# A nanobody against a thiol-disulfide oxidoreductase

The target was a thiol-disulfide oxidoreductase from Pseudomonadota, possibly one domain of it: MIKVFYDGKCGICSKEINHYKKIAAKDIFAWIDITEVDGSVLNNENLDKIECLRMLHVKDIDNNLYKGIDAFILIWKQLPKWKILARLVNLPVIYSIFKILYNLFAKYRFKQIKYCNTDE

The starting nanobody (VHH) was: QVQLVESGGGLVRTGGSLRLSCAASGSFFGATRWKWYRQAPGLQREWIATIRPYGSNKYASSVEGRFTGSRENEETVYLYLNNLEPEDTAVYYCEVWILVTDETYWGQGTQVTVSS

Residues are numbered sequentially along each chain, not by an antibody scheme. All structures and binding outcomes here were computed, not measured.

The site combined a strand region (target N64, L65, Y66, K67), a helix (D70, I73, K77) and a neighboring patch (V89 to Y95). The binder's CDR2 lay along the strand, while CDR1 and CDR3 reached the helix and the patch. Every swap below was made in the binder, and each mutant was compared with the parent, the best design up to that point.

## The loops around the site

F29L/G30I/Y54R came out far behind in the prediction. No reliable complex was obtained, so its contacts are unknown. In the parent, binder F29 had rested against target N90, L91, P92 and Y95, while Y54 had lined the strand and hydrogen-bonded to target D70.

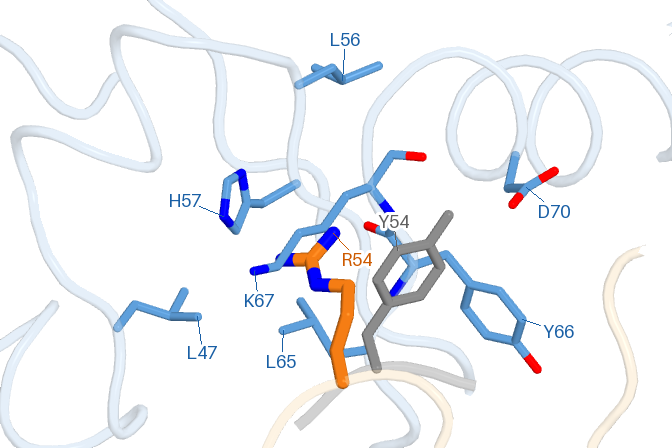
Y54R, overlaid on the parent's pose near target L65, Y66, K67 and D70, with the old side chain gray, the new one orange and target residues blue. Throughout, dashed lines are the polar contacts of just the one model drawn; the discussion ignores those that don't recur across predictions.

The calculation strongly disfavored F29S/G30I/W97Y, which also lacked a dependable binding mode. It altered the binder's ring against target Y66 and again put a branched side chain in place of a glycine that had only grazed target Y95.

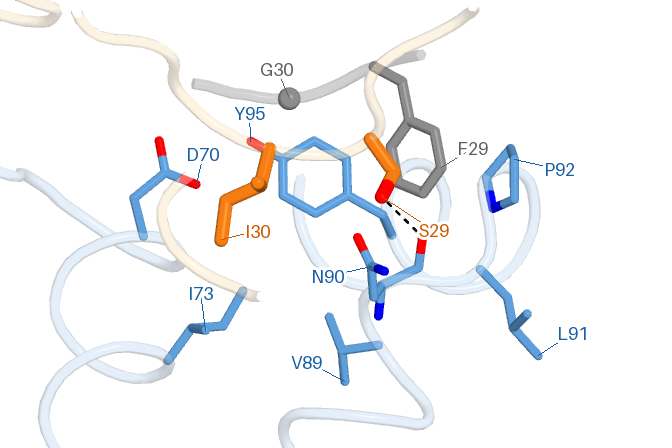
F29S and G30I near target N90, L91, P92 and Y95.

G30T/V100L/D102R fell far behind too, its placement uncertain. Binder V100 had touched target V89, N90 and Y95 and made a backbone hydrogen bond to K77. Leucine may have crowded that spot, or the new arginine may have repelled the target lysine.

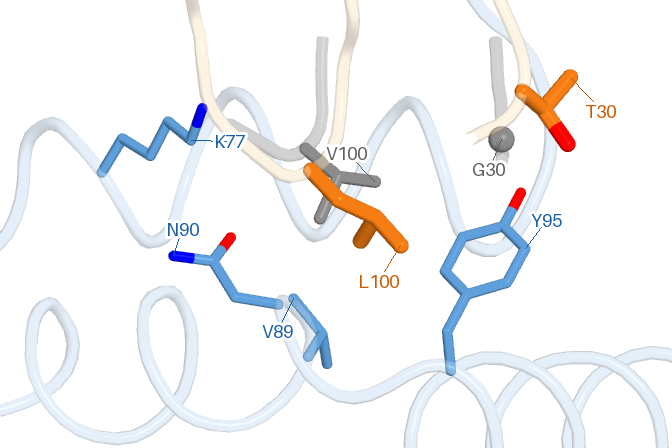
V100L and G30T, overlaid on the parent's pose near target K77, V89, N90 and Y95.

## CDR1 and CDR2 along the target strand

A31Y came out ahead in the prediction. Alanine had touched only target D70, whereas tyrosine also met Y66 and hydrogen-bonded to the L65 backbone. Binder L99 gained contact with target L74 and K77, although binder P53 and Y54 left Y66, and Y54 lost its bond to D70. The larger side chain probably helped by spanning helix and strand. This mutant became the parent.

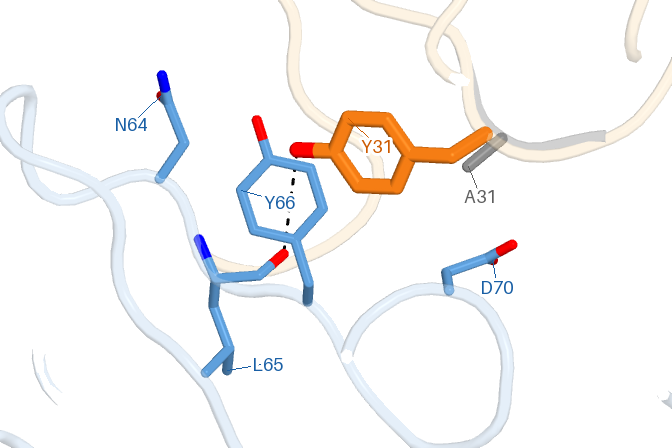
A31Y beside target L65, Y66 and D70.

Y31V/Y54F/L99M was heavily disfavored and could not be placed reliably. It gave up the new tyrosine and replaced binder L99, which had nestled among target Y66, D70, I73, L74 and K77.

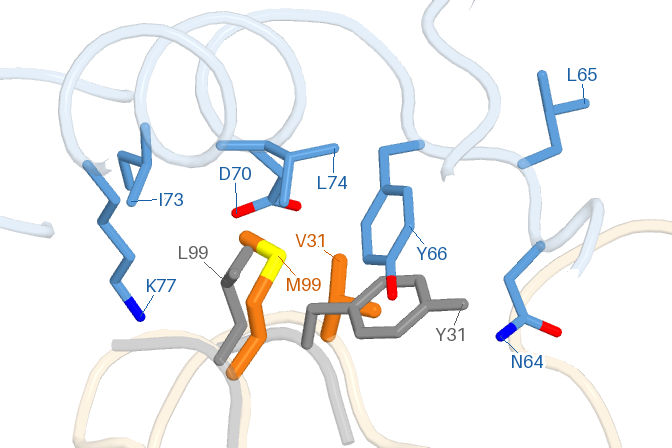
L99M and Y31V near target Y66, D70, I73, L74 and K77.

F29L/V100P/D102R trailed by a wide margin, with no trustworthy complex. Proline restricts the backbone and lacks an amide hydrogen, which could have upset the bond from binder V100 to target K77, but the swaps were not separated.

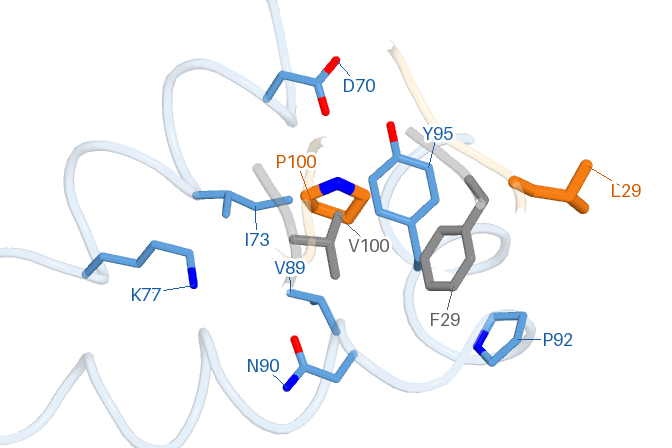
F29L and V100P, overlaid on the parent's pose near target K77, N90, P92 and Y95.

The prediction put R52T/Y54I/L99E far behind and left its orientation unresolved. The binder lost a ring against target L65 and K67, and glutamate at 99 would have brought negative charge next to target D70 and the hydrophobic I73 and L74.

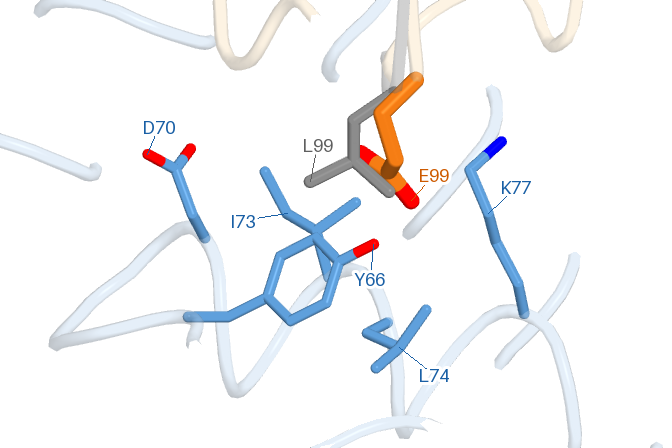
L99E, overlaid on the parent's pose near target Y66, D70, I73, L74 and K77.

F29S/Y54W/G55E was favored by the calculation. Serine kept only target Y95 from phenylalanine's contacts, and tryptophan still lay against L65 and K67. Glutamate, where glycine had made no lasting contact, reached target N64 and L65 and hydrogen-bonded to the L65 backbone. Binder Y31 traded its own bond to that backbone for a backbone bond to target D70, and binder R33 gained contact with N64. The added hold on the strand may explain the gain, though no swap was isolated. All three were carried into the new parent.

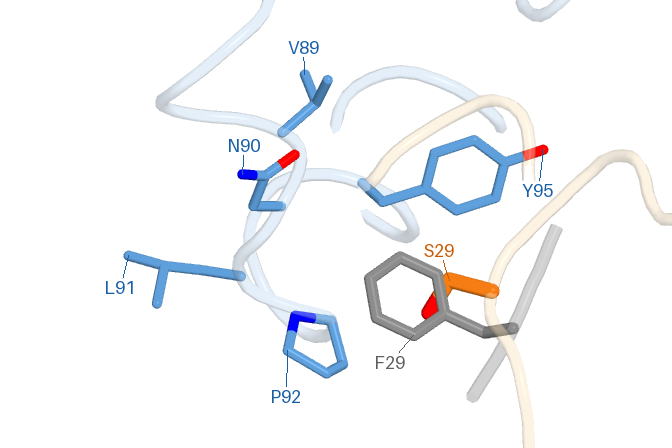
F29S beside target N90, L91, P92 and Y95.

Y31I/R33Y/L99Q came out far behind, without a credible binding mode. It replaced all of the binder's Y31, R33 and L99, each of which had touched target Y66, R33 through a hydrogen bond.

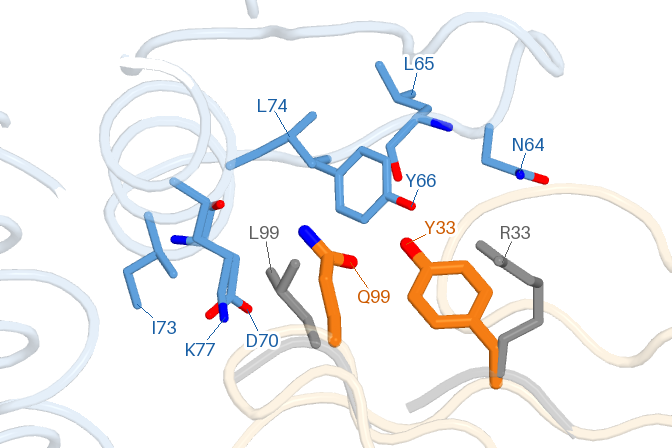
R33Y and L99Q, overlaid on the parent's pose near target N64, Y66, I73 and L74.

Y31N/K58Y/L99Q was also strongly disfavored, and its contacts could not be read. Binder K58 had been peripheral, so the likelier cost was putting polar amides where tyrosine and leucine had covered target Y66 and the helix.

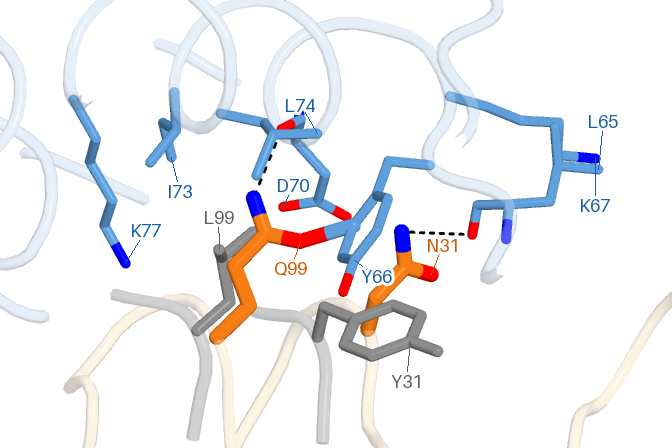
L99Q and Y31N near target Y66, D70, I73 and L74.

Y31A/E55G/W97Y dropped far behind in the prediction and found no convincing placement. It reversed two inherited swaps that reached the strand and shrank the binder's W97 ring against target Y66.

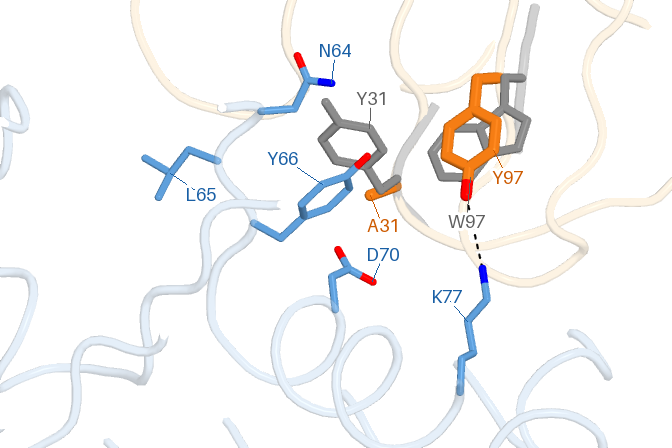
Y31A and W97Y near target L65, Y66 and D70.

F28Y/W34F/W54Y came out about level, so the parent stayed. Binder Y28 just brushed target P92, and position 34 remained outside the interface. Y54 regained target Y66 and the hydrogen bond to D70, while binder Y31 lost its bond to D70. Either tyrosine or tryptophan seemed acceptable at 54.

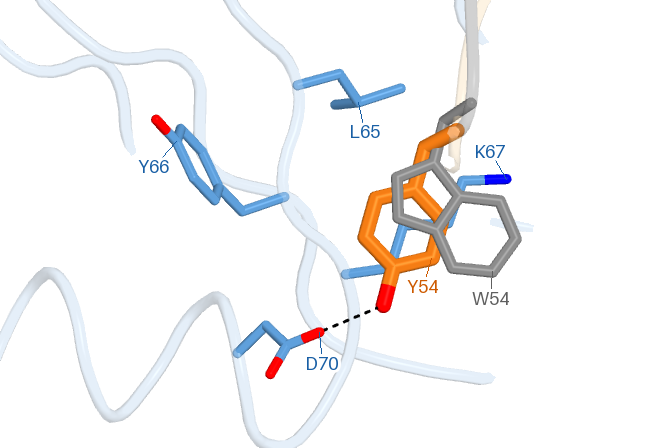
W54Y beside target L65, Y66, K67 and D70.

## CDR3 and CDR1 around the target helices

The calculation neither favored nor disfavored D102W, and it was set aside. Aspartate had only skimmed target K77, whereas tryptophan lay against L74 and K77. Binder L99 lost its contact and backbone bond with K77, so the gain and loss may have canceled.

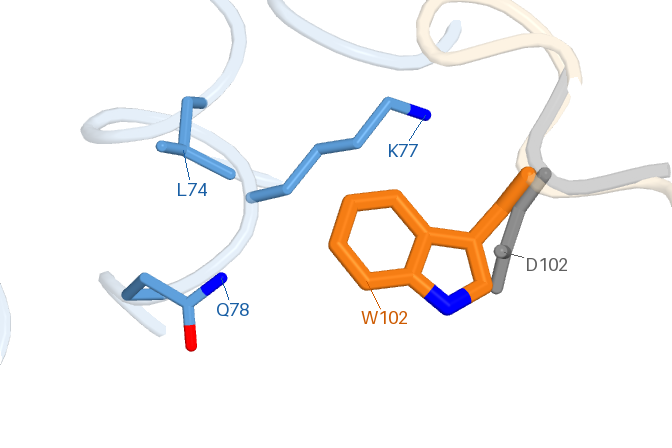
D102W beside target L74, K77 and Q78.

G30L/Y31H/E55L came out far behind, though its contacts could be read. Histidine kept target Y66 and hydrogen-bonded to D70, and leucine at 30 scarcely reached the target. Leucine at 55 still met target N64 and L65 but could not make glutamate's hydrogen bond. Binder S29 lost target Y95, and binder V100 lost its bond to K77, suggesting a disturbance that spread to CDR3.

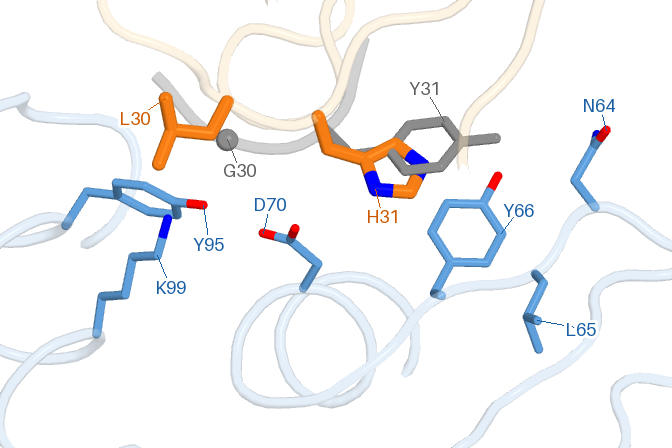
Y31H and G30L near target Y66, D70 and Y95.

R33T was disfavored. Arginine had touched target N64 and hydrogen-bonded to Y66, while threonine made no lasting contact, and binder Y31 lost its bond to target D70. This position apparently needed a long polar side chain to reach the strand.

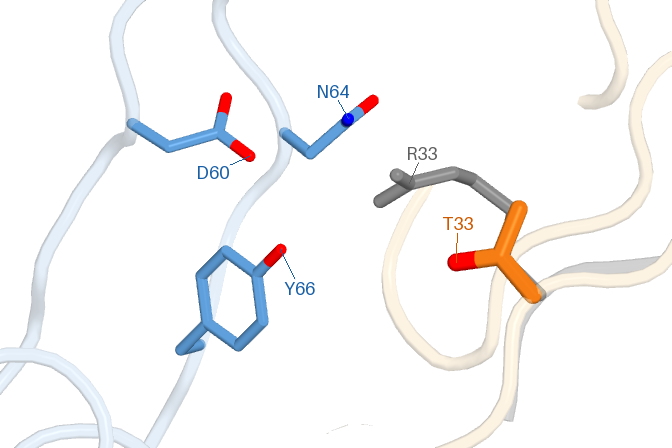
R33T near target D60, N64 and Y66.

G30I alone fell far behind in the prediction. Where glycine had hardly met the target, isoleucine contacted N90, P92 and Y95 and made a backbone hydrogen bond to N90. Binder W54 also gained target Y66 and a bond to D70. However, binder Y31 lost its bond to D70, and V100 lost both V89 and its bond to K77. A side chain at 30 seemed to displace more valuable interactions, which may also have hurt the earlier mutants altered there.

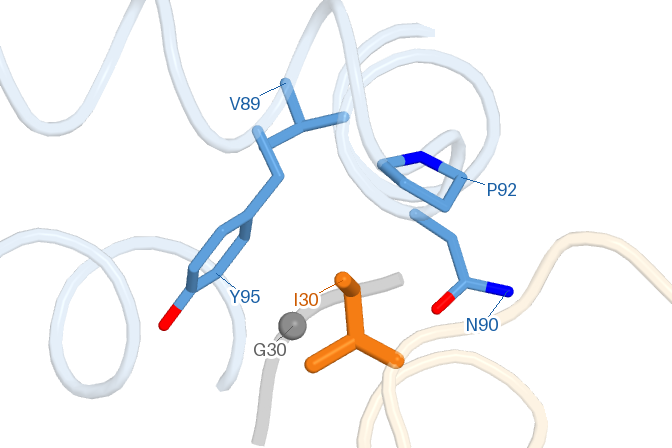
G30I near target V89, N90, P92 and Y95, with the parent overlaid on the mutant's pose.

G30I/W97Y/L99I was strongly disfavored, and the nanobody settled in a different position. Binder I30 again engaged target N90, P92 and Y95, and Y97 kept Y66 while bonding to K77. Binder I99 no longer touched target D70, and Y31 left Y66. Since G30I was costly by itself, this said little about the other swaps.

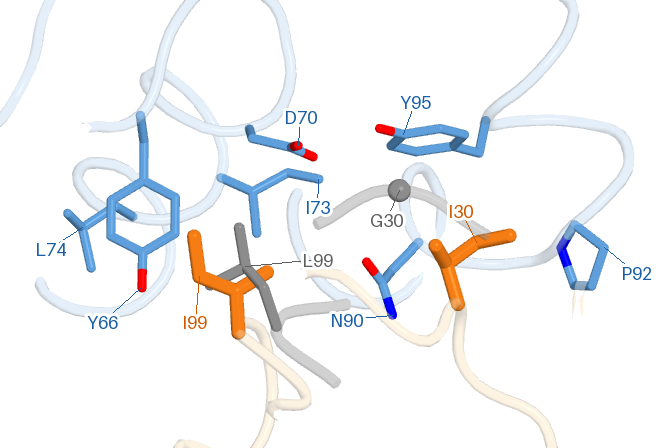
L99I and G30I near target Y66, I73, L74, N90 and Y95.

Y31R/W54Q/V100T came out far behind, with no dependable structure. Polar side chains replaced the binder's rings along the strand and its valine against target V89 and Y95, plausibly sacrificing hydrophobic contact in both places.

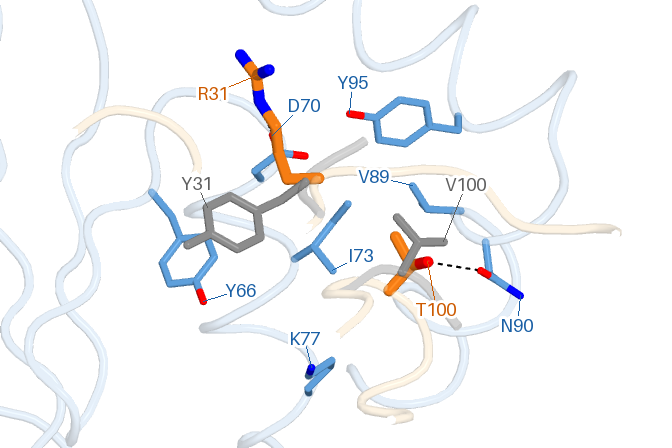
V100T and Y31R near target Y66, D70, V89 and Y95.

W34F/T101L/D102W came out ahead in the prediction and became the parent. Binder F34 stayed away from the target, L101 touched target N90 as threonine had, and W102 again covered L74 and K77. Binder S29 gained target P92, but Y31 lost its bond to D70 and L99 let go of K77. W34F and D102W had each appeared in a level mutant, which points to T101L or the combination. The contacts did not clearly explain the gain.

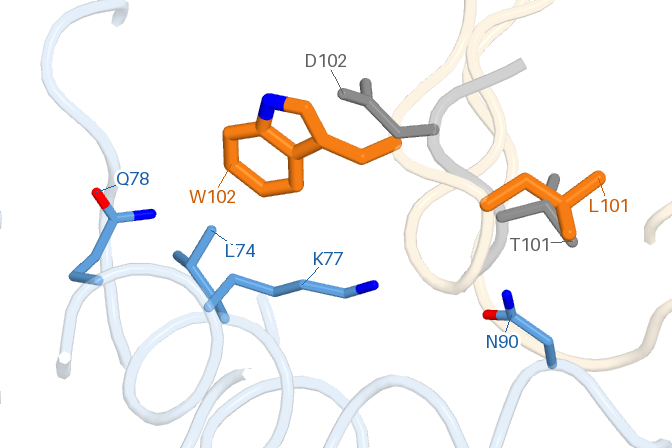
D102W and T101L beside target L74, K77, Q78 and N90.

## What this target wants

That mutant was the best overall, with a confidently modeled interface, and came out far ahead of the start in the prediction. It carried F29S/A31Y/W34F/Y54W/G55E/T101L/D102W: QVQLVESGGGLVRTGGSLRLSCAASGSFSGYTRFKWYRQAPGLQREWIATIRPWESNKYASSVEGRFTGSRENEETVYLYLNNLEPEDTAVYYCEVWILVLWETYWGQGTQVTVSS

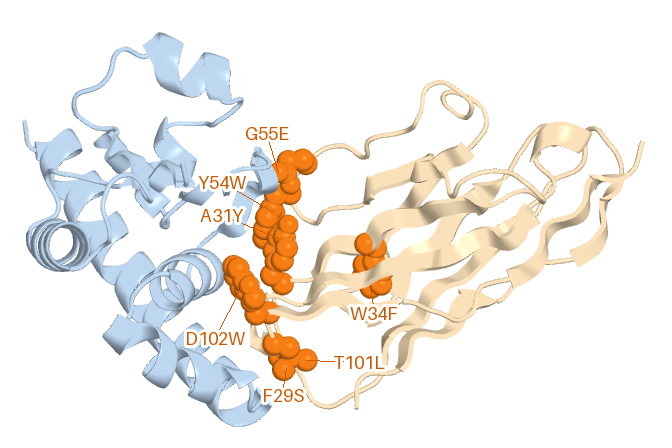
The final complex, with the target pale blue, the binder pale orange and side chains that differ from the start as orange spheres.

Along the strand, the predictions favored a tyrosine at binder 31, bridging target Y66 and D70, and an arginine at 33, which in the final model bonded to Y66 and formed a salt bridge with D60. Single swaps supported both. The best design also had a large ring at 54 against target L65 and K67, glutamate at 55 bonding to the L65 backbone, and R52 bonding to N64.

Toward the helices, the predictions favored a hydrophobic CDR3: W97 on target Y66, L99 among Y66, I73 and L74, and V100 against V89 and Y95 with its backbone bonded to K77. Every mutant altering these three fell far behind, though always with other swaps present. Binder L101 and W102 extended this surface as part of a favored combination.

The calculations argued most directly against replacing glycine at binder 30 with a bulky residue or shortening R33. Less certainly, they disfavored polar residues at 99 and 100 and arginine at 102, beside target K77. Extra contacts alone did not ensure better predicted binding when existing ones were displaced.